# Nanobody mutations at a helix and strand surface of GrdX

A tyrosine on a helix of GrdX, a protein from an unclassified Aminobacterium, sits where the first and third complementarity-determining regions (CDR1 and CDR3) of a 125-residue nanobody meet. All structures here are computed, so every effect on binding is a prediction rather than a measurement.

Target sequence: MRILSNNPRVISAFSQAESIKGSASLVLEFARKYIHVGFVLFAHPLAGNARLCRNPYRSVVLDGPQNEVCARSVLWIDDAIERLSRGQFDSDIAKQDDYSFIDYDLLLSTIRLNIT

Starting nanobody sequence: QVQLQESGGGLVQAGGSLRLSCAASGRTDSINVTGWFRKAPGKEREFVAAIDYLVDTIYYADSVKGRFAFSRDNAKNTVYLQMNSLKPEDTAVYYCVALEVIYSEDSENEINLYWGQGTQVTVSS

Predicted starting complex, target first:
């Protein structure tokens, strides 16, 4: 299991998480590159809430390569990247802690739903 | 930049062995993943094997487990694919791939994907 994140709360909670310095869109571009070398998404990166496109924090969970490039993961990551490109992230400093927690909580839900 | 050079392909009879090499040059200290894909006529590109250096884990496709062995020589910046018990269905062009991640304190991080030119492996019956 590989975690990609720009969220300090996630990086503090998961020692194996890859910390990405950049936007939520950059986190998705990292995930896209890993998918093209065979990694597989646990879930759609925007699963849980369509309004998450404004959240400046993003965490993605990948499984290691086992077969050909996963077509579902390519479709999901490309869809997610396109959806994030349509809007602007909310830069309000007063909301950053809440956004950080929302992303973290959704990551935990993704892990629970996809791990035995 | 990273350059990848494959070698070791060729013609071999079924049941035989080959060892593929992939030498990396240029900016090699920032590579997180190195691996092998293959492309056969009429089929989509297929994952074969890879190492994830960040978690020190080697992955194999189900079709090659127990027959192929991935190894590396860090002093030469080279990875190897030892292919044993070769079958006609292993016939393909084998590509080396590398995923470079550049971490920076002063700017956004970067991720780059590099492919080699490929080496032909042909397994005759």
């Amino acid at each position: 299991m590989r975690i990609l994140s720009n969220n300090p709360r996630v990086i503090s909670a998961f020692s194996q998480a890859e910390s990405i310095k950049g936007s939520a869109s950059l986190v998705l571009e990292f995930a896209r590159k890993y998918i093209h070398v065979g990694f597989v998404l646990f879930a759609h990166p925007l699963a849980g809430n369509a309004r998450l496109c404004r959240n400046p924090y993003r965490s993605v969970v990948l499984d290691g390569p086992q077969n050909e490039v996963c077509a579902r993961s390519v479709l999901w990551i490309d869809d997610a990247i396109e959806r994030l490109s349509r809007g602007q992230f909310d830069s309000d400093i007063a909301k950053q802690d809440d956004y950080s927690f929302i992303d973290y909580d959704l990551l935990l839900s993704t892990i629970r739903l996809n791990i035995t | 930049q990273v350059q990848l050079q494959e070698s070791g392909g060729g013609l071999v009879q079924a049941g035989g062995s080959l060892r593929l090499s992939c030498a990396a040059s240029g900016r090699t200290d920032s590579i997180n993943v190195t691996g092998w894909f293959r492309k056969a006529p009429g089929k989509e590109r297929e994952f074969v094997a890879a190492i994830d250096y960040l978690v020190d884990t080697i992955y194999y496709a189900d079709s090659v487990k127990g027959r192929f062995a991935f190894s590396r020589d860090n002093a030469k910046n080279t990875v190897y694919l030892q292919m044993n018990s070769l079958k006609p269905e292993d016939t393909a062009v084998y590509y080396c791939v590398a995923l470079e991640v550049i971490y920076s304190e002063d700017s956004e991080n970067e991720i780059n994907l590099y492919w080699g030119q490929g080496t032909q492996v042909t397994v005759s019956s």

The tyrosine, Y34, shares its helical face with target F30, K33 and V37. Beside it lie strand residues R2, E18 and S19 and a loop carrying K21, while the nanobody framework rests against target P65 to V69. Numbering is sequential along each chain and follows no antibody scheme. All mutations are in the binder, and each design is compared with the working design, the best so far.

## The helix face and its flanks

Design 1 changes L to N at position 99 and S to L at position 104, both in CDR3, and predicted binding is greatly reduced. Binder L99 lies against target K33 and Y34, whereas S104 only grazes target K21. The variant cannot be placed reliably. A polar amide may suit the helix face poorly, but the two mutations are not tested separately.

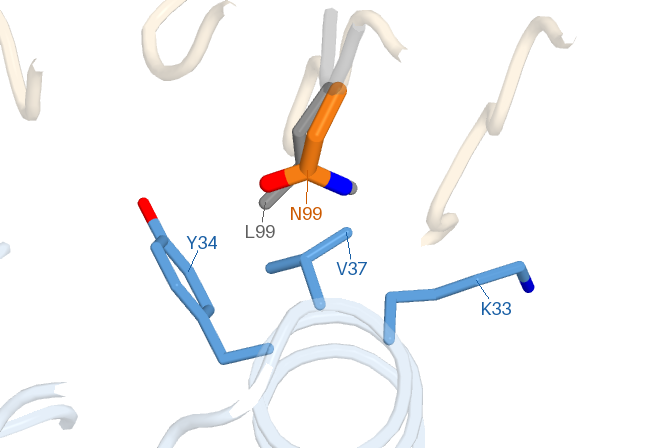
L to N at position 99, overlaid on the earlier pose near target K33, Y34 and V37, with the old side chain gray, the new one orange and target residues blue. Only one of the repeated predictions is pictured each time, with dashes for its possible hydrogen bonds; some don't hold up in repeat predictions, and the text doesn't count them.

Design 2, with D to M at position 52 in CDR2 and E to Y at position 108 in CDR3, is predicted to weaken binding sharply. Binder D52 forms a salt bridge with target R2 and contacts F39, while E108 rests against target G22 and L26. No dependable pose emerges. Methionine cannot pair with arginine's charge, although the bulky tyrosine could also be responsible.

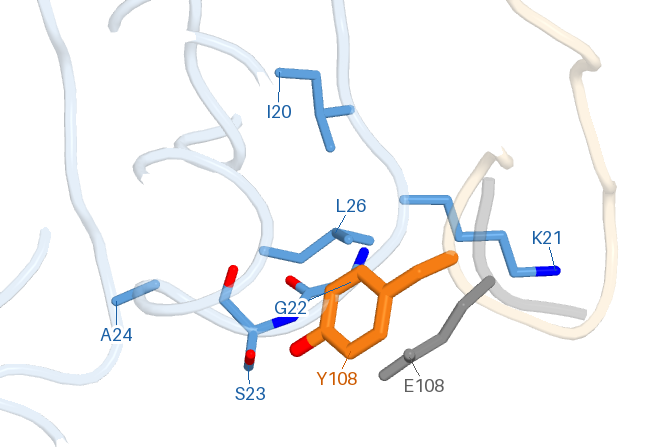
E to Y at position 108, overlaid on the earlier pose beside target G22, S23 and L26.

## Around target E18

In design 3, Y to R at position 103 in CDR3 increases predicted affinity. The tyrosine touches and hydrogen-bonds to target E18. Arginine instead forms a salt bridge with E18 and a hydrogen bond to the target S19 backbone, and binder S104 gains a backbone hydrogen bond to target K21. A long, positive donor appears well matched to this acidic spot. This becomes the working design.

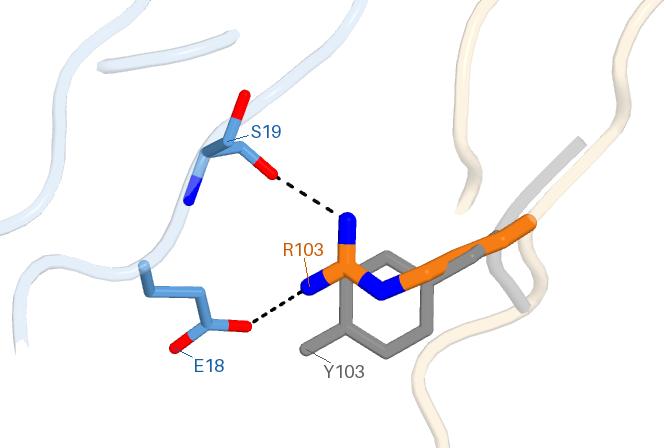
Y to R at position 103, with target E18 and S19.

Design 4 combines R to F at position 103 with S to L at position 104, and the predicted effect is strongly negative. Phenylalanine only brushes target E18 and S19, while L104 keeps the backbone hydrogen bond to target K21. Binder F37, V97 and L113 also lose contacts. Removing arginine's polar interactions is a likely cause, though leucine may contribute.

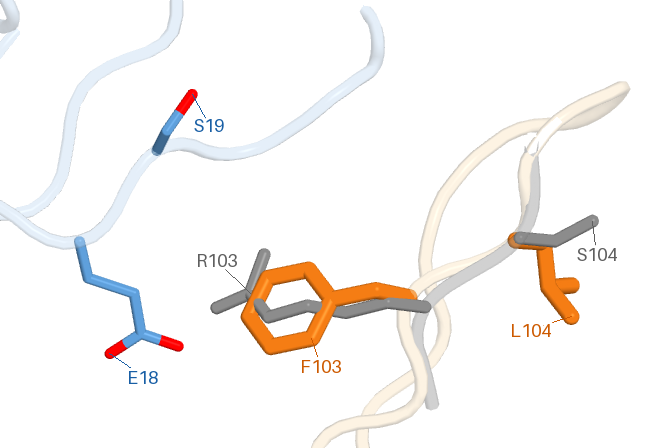
R to F at position 103 and S to L at position 104, with target E18 and S19.

Design 5 changes N to E at position 32 in CDR1, and predicted affinity decreases steeply. In the working design, N32 hydrogen-bonds to target E18 and Y34. The variant's placement is uncertain. Glutamate cannot donate a hydrogen bond and may repel E18, a cost that these surroundings apparently do not offset.

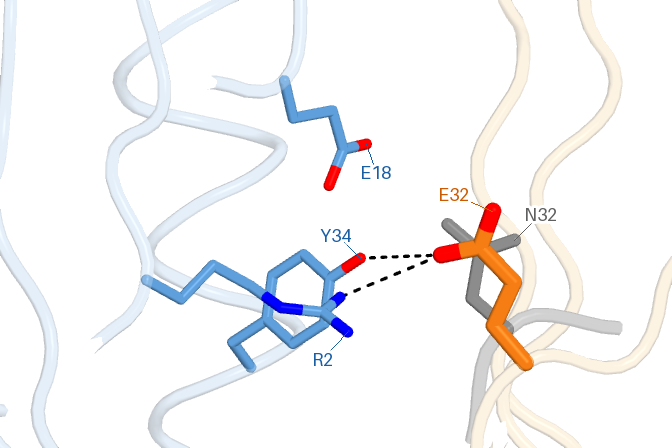
N to E at position 32, with target R2, E18 and Y34.

## The K21 loop, F30 and neighboring contacts

With N to D at position 109 and I to P at position 111, both in CDR3, design 6 leaves predicted binding essentially unchanged. D109 retains asparagine's hydrogen bonds to the target K21 backbone and its contact with F30. P111 keeps isoleucine's contacts with target F30 and K33 but loses Y34. New hydrogen bonds from binder F47 and E108 to the backbones of target N67 and S23 may compensate. Neither mutation is retained.

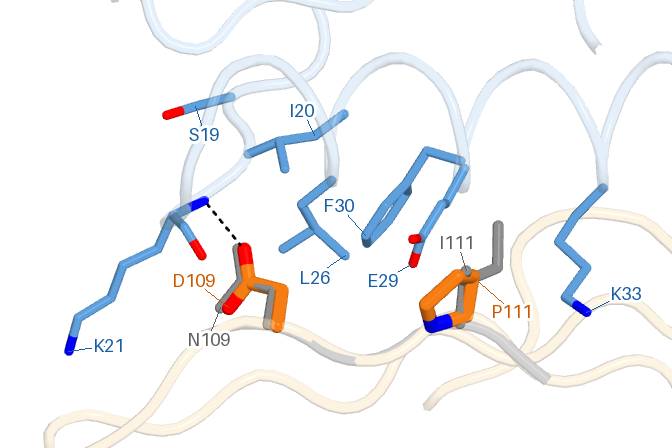
N to D at position 109 and I to P at position 111, near target K21, F30 and K33.

Design 7 carries Y to F at position 59 in CDR2 and N to S at position 109, and the predicted effect is about neutral. F59 covers target G64 and P65 as tyrosine does, suggesting that the hydroxyl is dispensable. S109 preserves the hydrogen bonds to the target K21 backbone and touches I20 and F30, so several small polar residues seem to fit here. The working design stays the same.

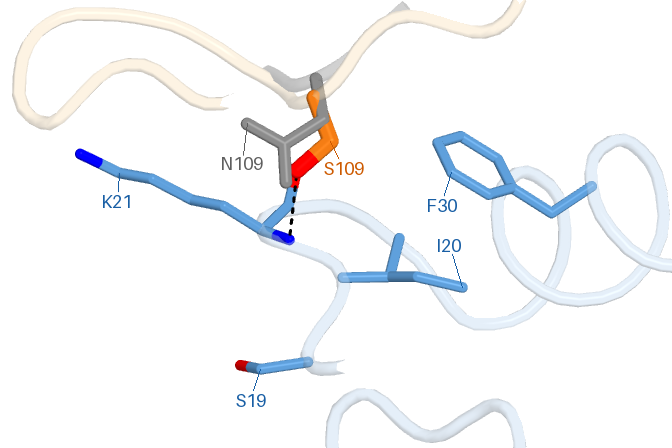
N to S at position 109, beside target I20, K21 and F30.

In design 8, R to T at position 103 is predicted to weaken binding greatly. No reliable pose remains to show new contacts. Threonine is uncharged and probably too short to reach target E18 and S19 as arginine does. Since tyrosine also reaches E18 with a donor, length and hydrogen bonding both appear to matter.

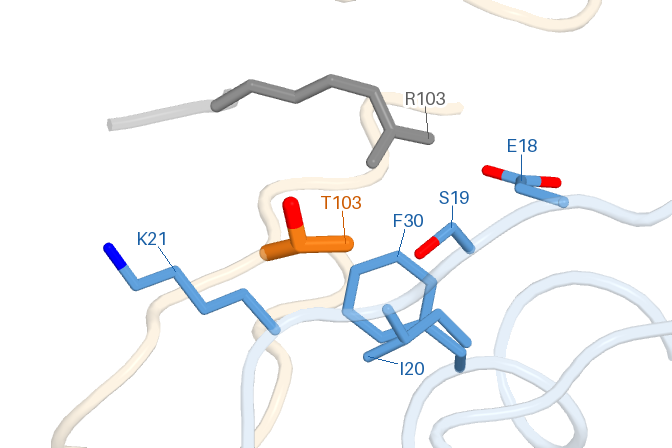
R to T at position 103, overlaid on the earlier pose near target E18 and S19.

Design 9 introduces D to P at position 106 in CDR3 and N to F at position 109, and predicted binding is much reduced. Binder D106 makes only glancing contact with target K21, whereas N109 sits closely between K21 and F30. The complex is not modeled convincingly. Phenylalanine may crowd that space, or proline may distort the loop.

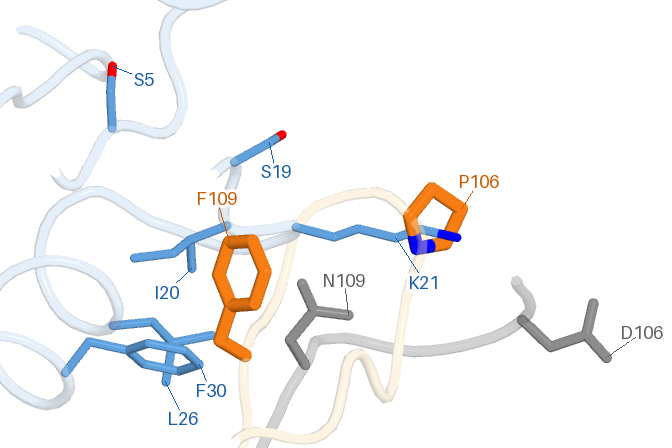
D to P at position 106 and N to F at position 109, overlaid on the earlier pose near target K21, L26 and F30.

For design 10, D to N at position 52 and I to V at position 111, the predicted effect is strongly negative. The amide removes the charge that pairs with target R2, and valine shortens the side chain lying against target F30, K33 and Y34. The pose is unresolved and either mutation could be responsible, though this result and design 2 are both consistent with a need for acid at position 52.

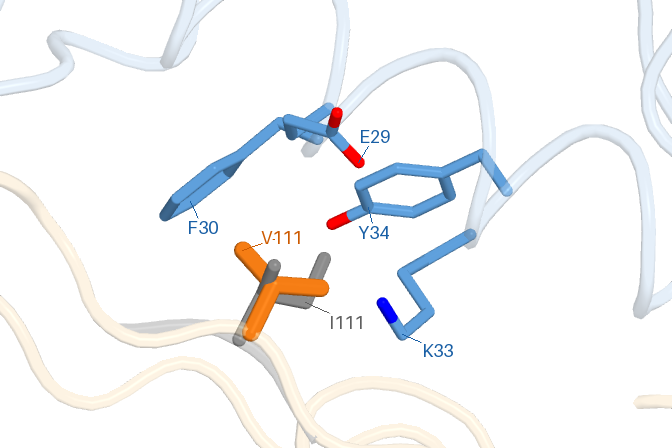
I to V at position 111, overlaid on the earlier pose against target F30, K33 and Y34.

Design 11 changes I to M at position 111, and predicted affinity decreases. Methionine still meets target F30, K33 and Y34, but binder F37, V97 and V101 lose contact with target V69, V37 and F30, respectively. A longer, more flexible side chain may seat the nanobody less snugly than compact isoleucine does.

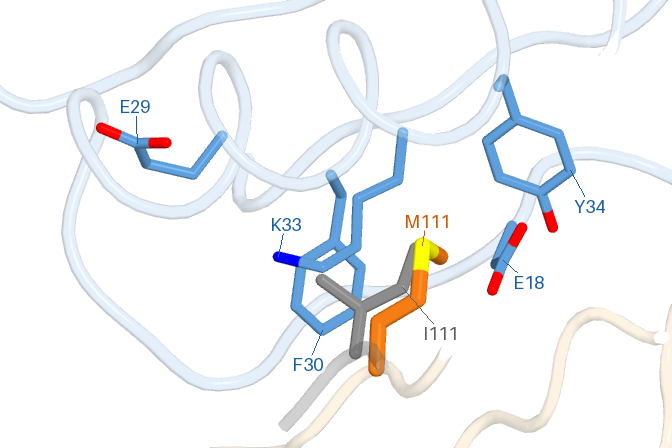
I to M at position 111, with target F30, K33 and Y34.

## CDR1, CDR2 and the adjoining helix

Design 12 pairs N to E at position 32 with L to F at position 54 in CDR2, and predicted binding is improved. E32 keeps the hydrogen bond to target Y34 and forms a salt bridge with R2, despite lying near the like charge of E18. F54 extends leucine's contacts with target R2 and E18 to A17. Because E32 alone is unfavorable in design 5, the ring may help it settle against R2 or may outweigh its cost; F54 is not tested alone. Both mutations enter the working design.

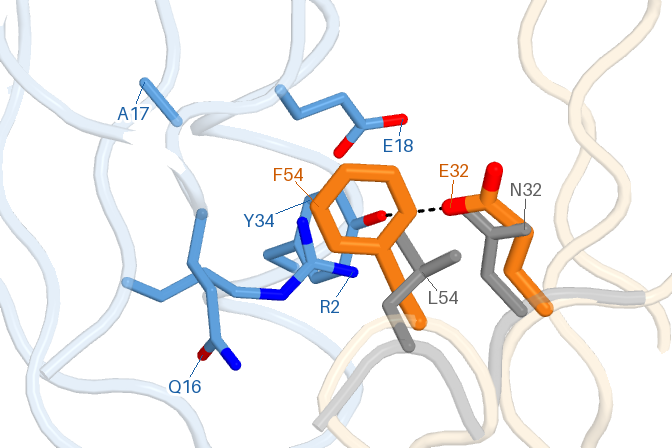
N to E at position 32 and L to F at position 54, with target R2, A17, E18 and Y34.

Design 13, with Y to V at position 59 and L to I at position 99, is predicted to weaken binding considerably. V59 retains target P65 but loses G64, while I99 touches target K33, Y34 and V37 just as leucine now does. Lost ring coverage or altered branching could matter, but the contacts do not explain so large an effect.

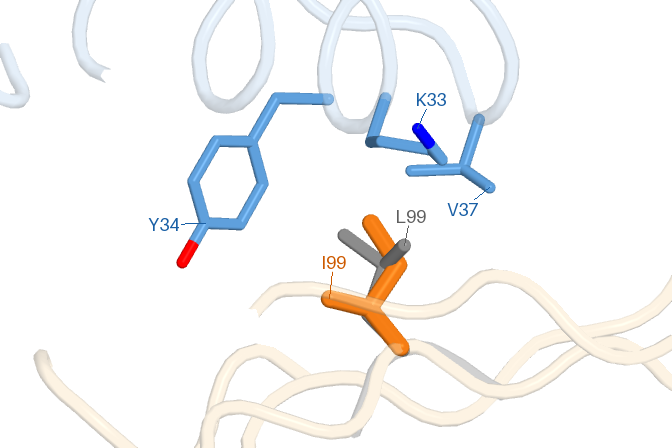
L to I at position 99, against target K33, Y34 and V37.

## Target K33 and its surroundings

In design 14, N to D at position 109 and I to Y at position 111 greatly reduce predicted binding. The new contacts cannot be established. D109 is tolerated alongside proline in design 6, so suspicion falls on tyrosine, which may be too large for the space beside target F30, K33 and Y34.

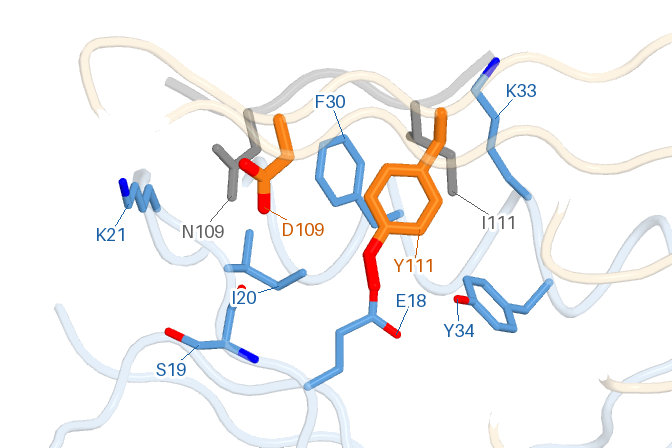
N to D at position 109 and I to Y at position 111, overlaid on the earlier pose near target K21, F30, K33 and Y34.

Design 15 changes E to K at position 110 and L to D at position 113, both in CDR3, and is predicted to strengthen binding. Position 110 only skims target F30 with either residue. D113 keeps leucine's contact with target K33 and adds a salt bridge to it. That pairing is the likelier explanation, although the charge reversal at 110 may contribute. Both mutations are carried forward.

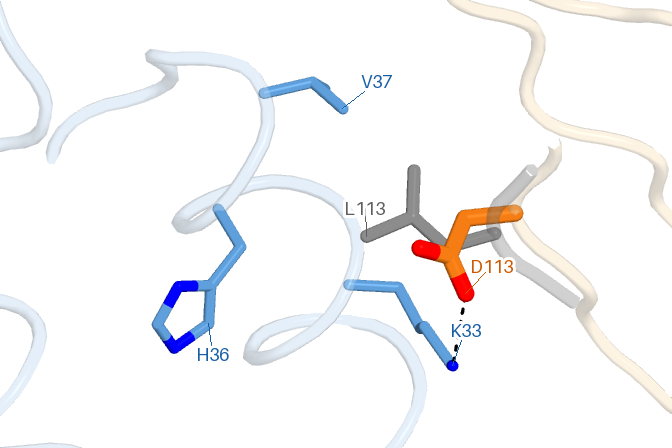
L to D at position 113, beside target K33, H36 and V37.

With V to M at position 55 in CDR2 and I to L at position 111, design 16 has a negative predicted effect. V55 scarcely reaches target M1, whereas M55 contacts target Q16. L111 keeps target F30, K33 and Y34, but binder D52, L99 and N109 lose contact with target F39, K33 and F30, respectively. Either mutation may shift the fit.

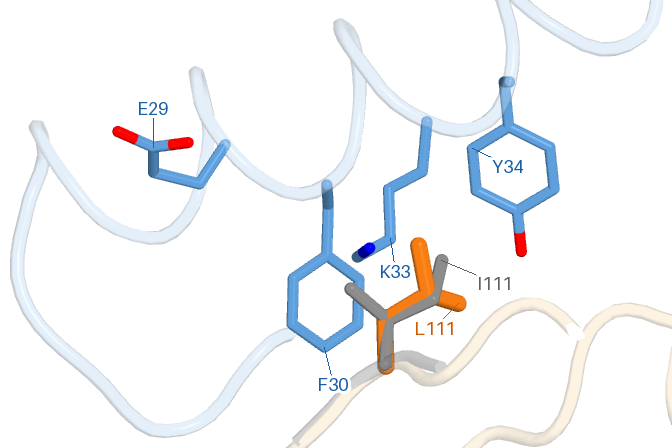
I to L at position 111, with target F30, K33 and Y34.

## What the predictions favor

The best overall is design 15, which carries E32, F54, R103, K110 and D113. Its interface is modeled confidently, and predicted binding is greatly improved over the start.

Final nanobody sequence: QVQLQESGGGLVQAGGSLRLSCAASGRTDSIEVTGWFRKAPGKEREFVAAIDYFVDTIYYADSVKGRFAFSRDNAKNTVYLQMNSLKPEDTAVYYCVALEVIRSEDSENKINDYWGQGTQVTVSS

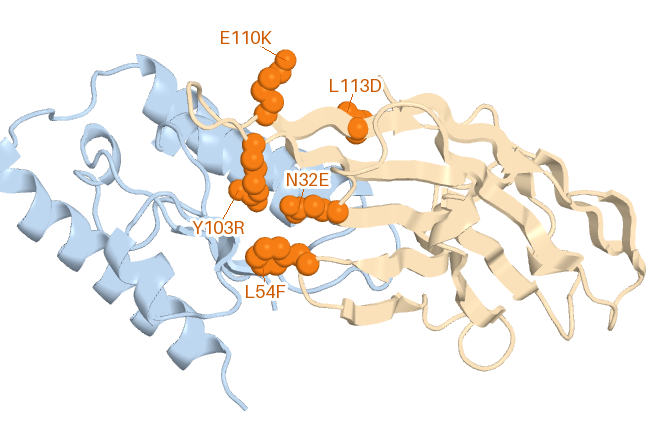
The final complex, with the target pale blue, the binder pale orange and side chains that differ from the start as orange spheres.

The predictions favor a closely fitted nonpolar center bordered by complementary charges. Binder L99, V101 and I111 cover the target helix from F30 to V37, supported by framework F37, while binder F47 and an aromatic ring at 59 cover the target P65 loop. Around them, binder R103 pairs with target E18, D52 with R2, and D113 with K33. Binder E32 is favored only in the company of F54. Position 109 accepts small polar residues that preserve hydrogen bonding to the target K21 backbone.

The predictions argue against a short or nonpolar residue at 103 and against lengthening I111. With less certainty, because the evidence comes from paired mutations, they also disfavor neutralizing D52, replacing L99, removing the ring at 59, and placing leucine at 104 or a bulky aromatic at 109 or 111.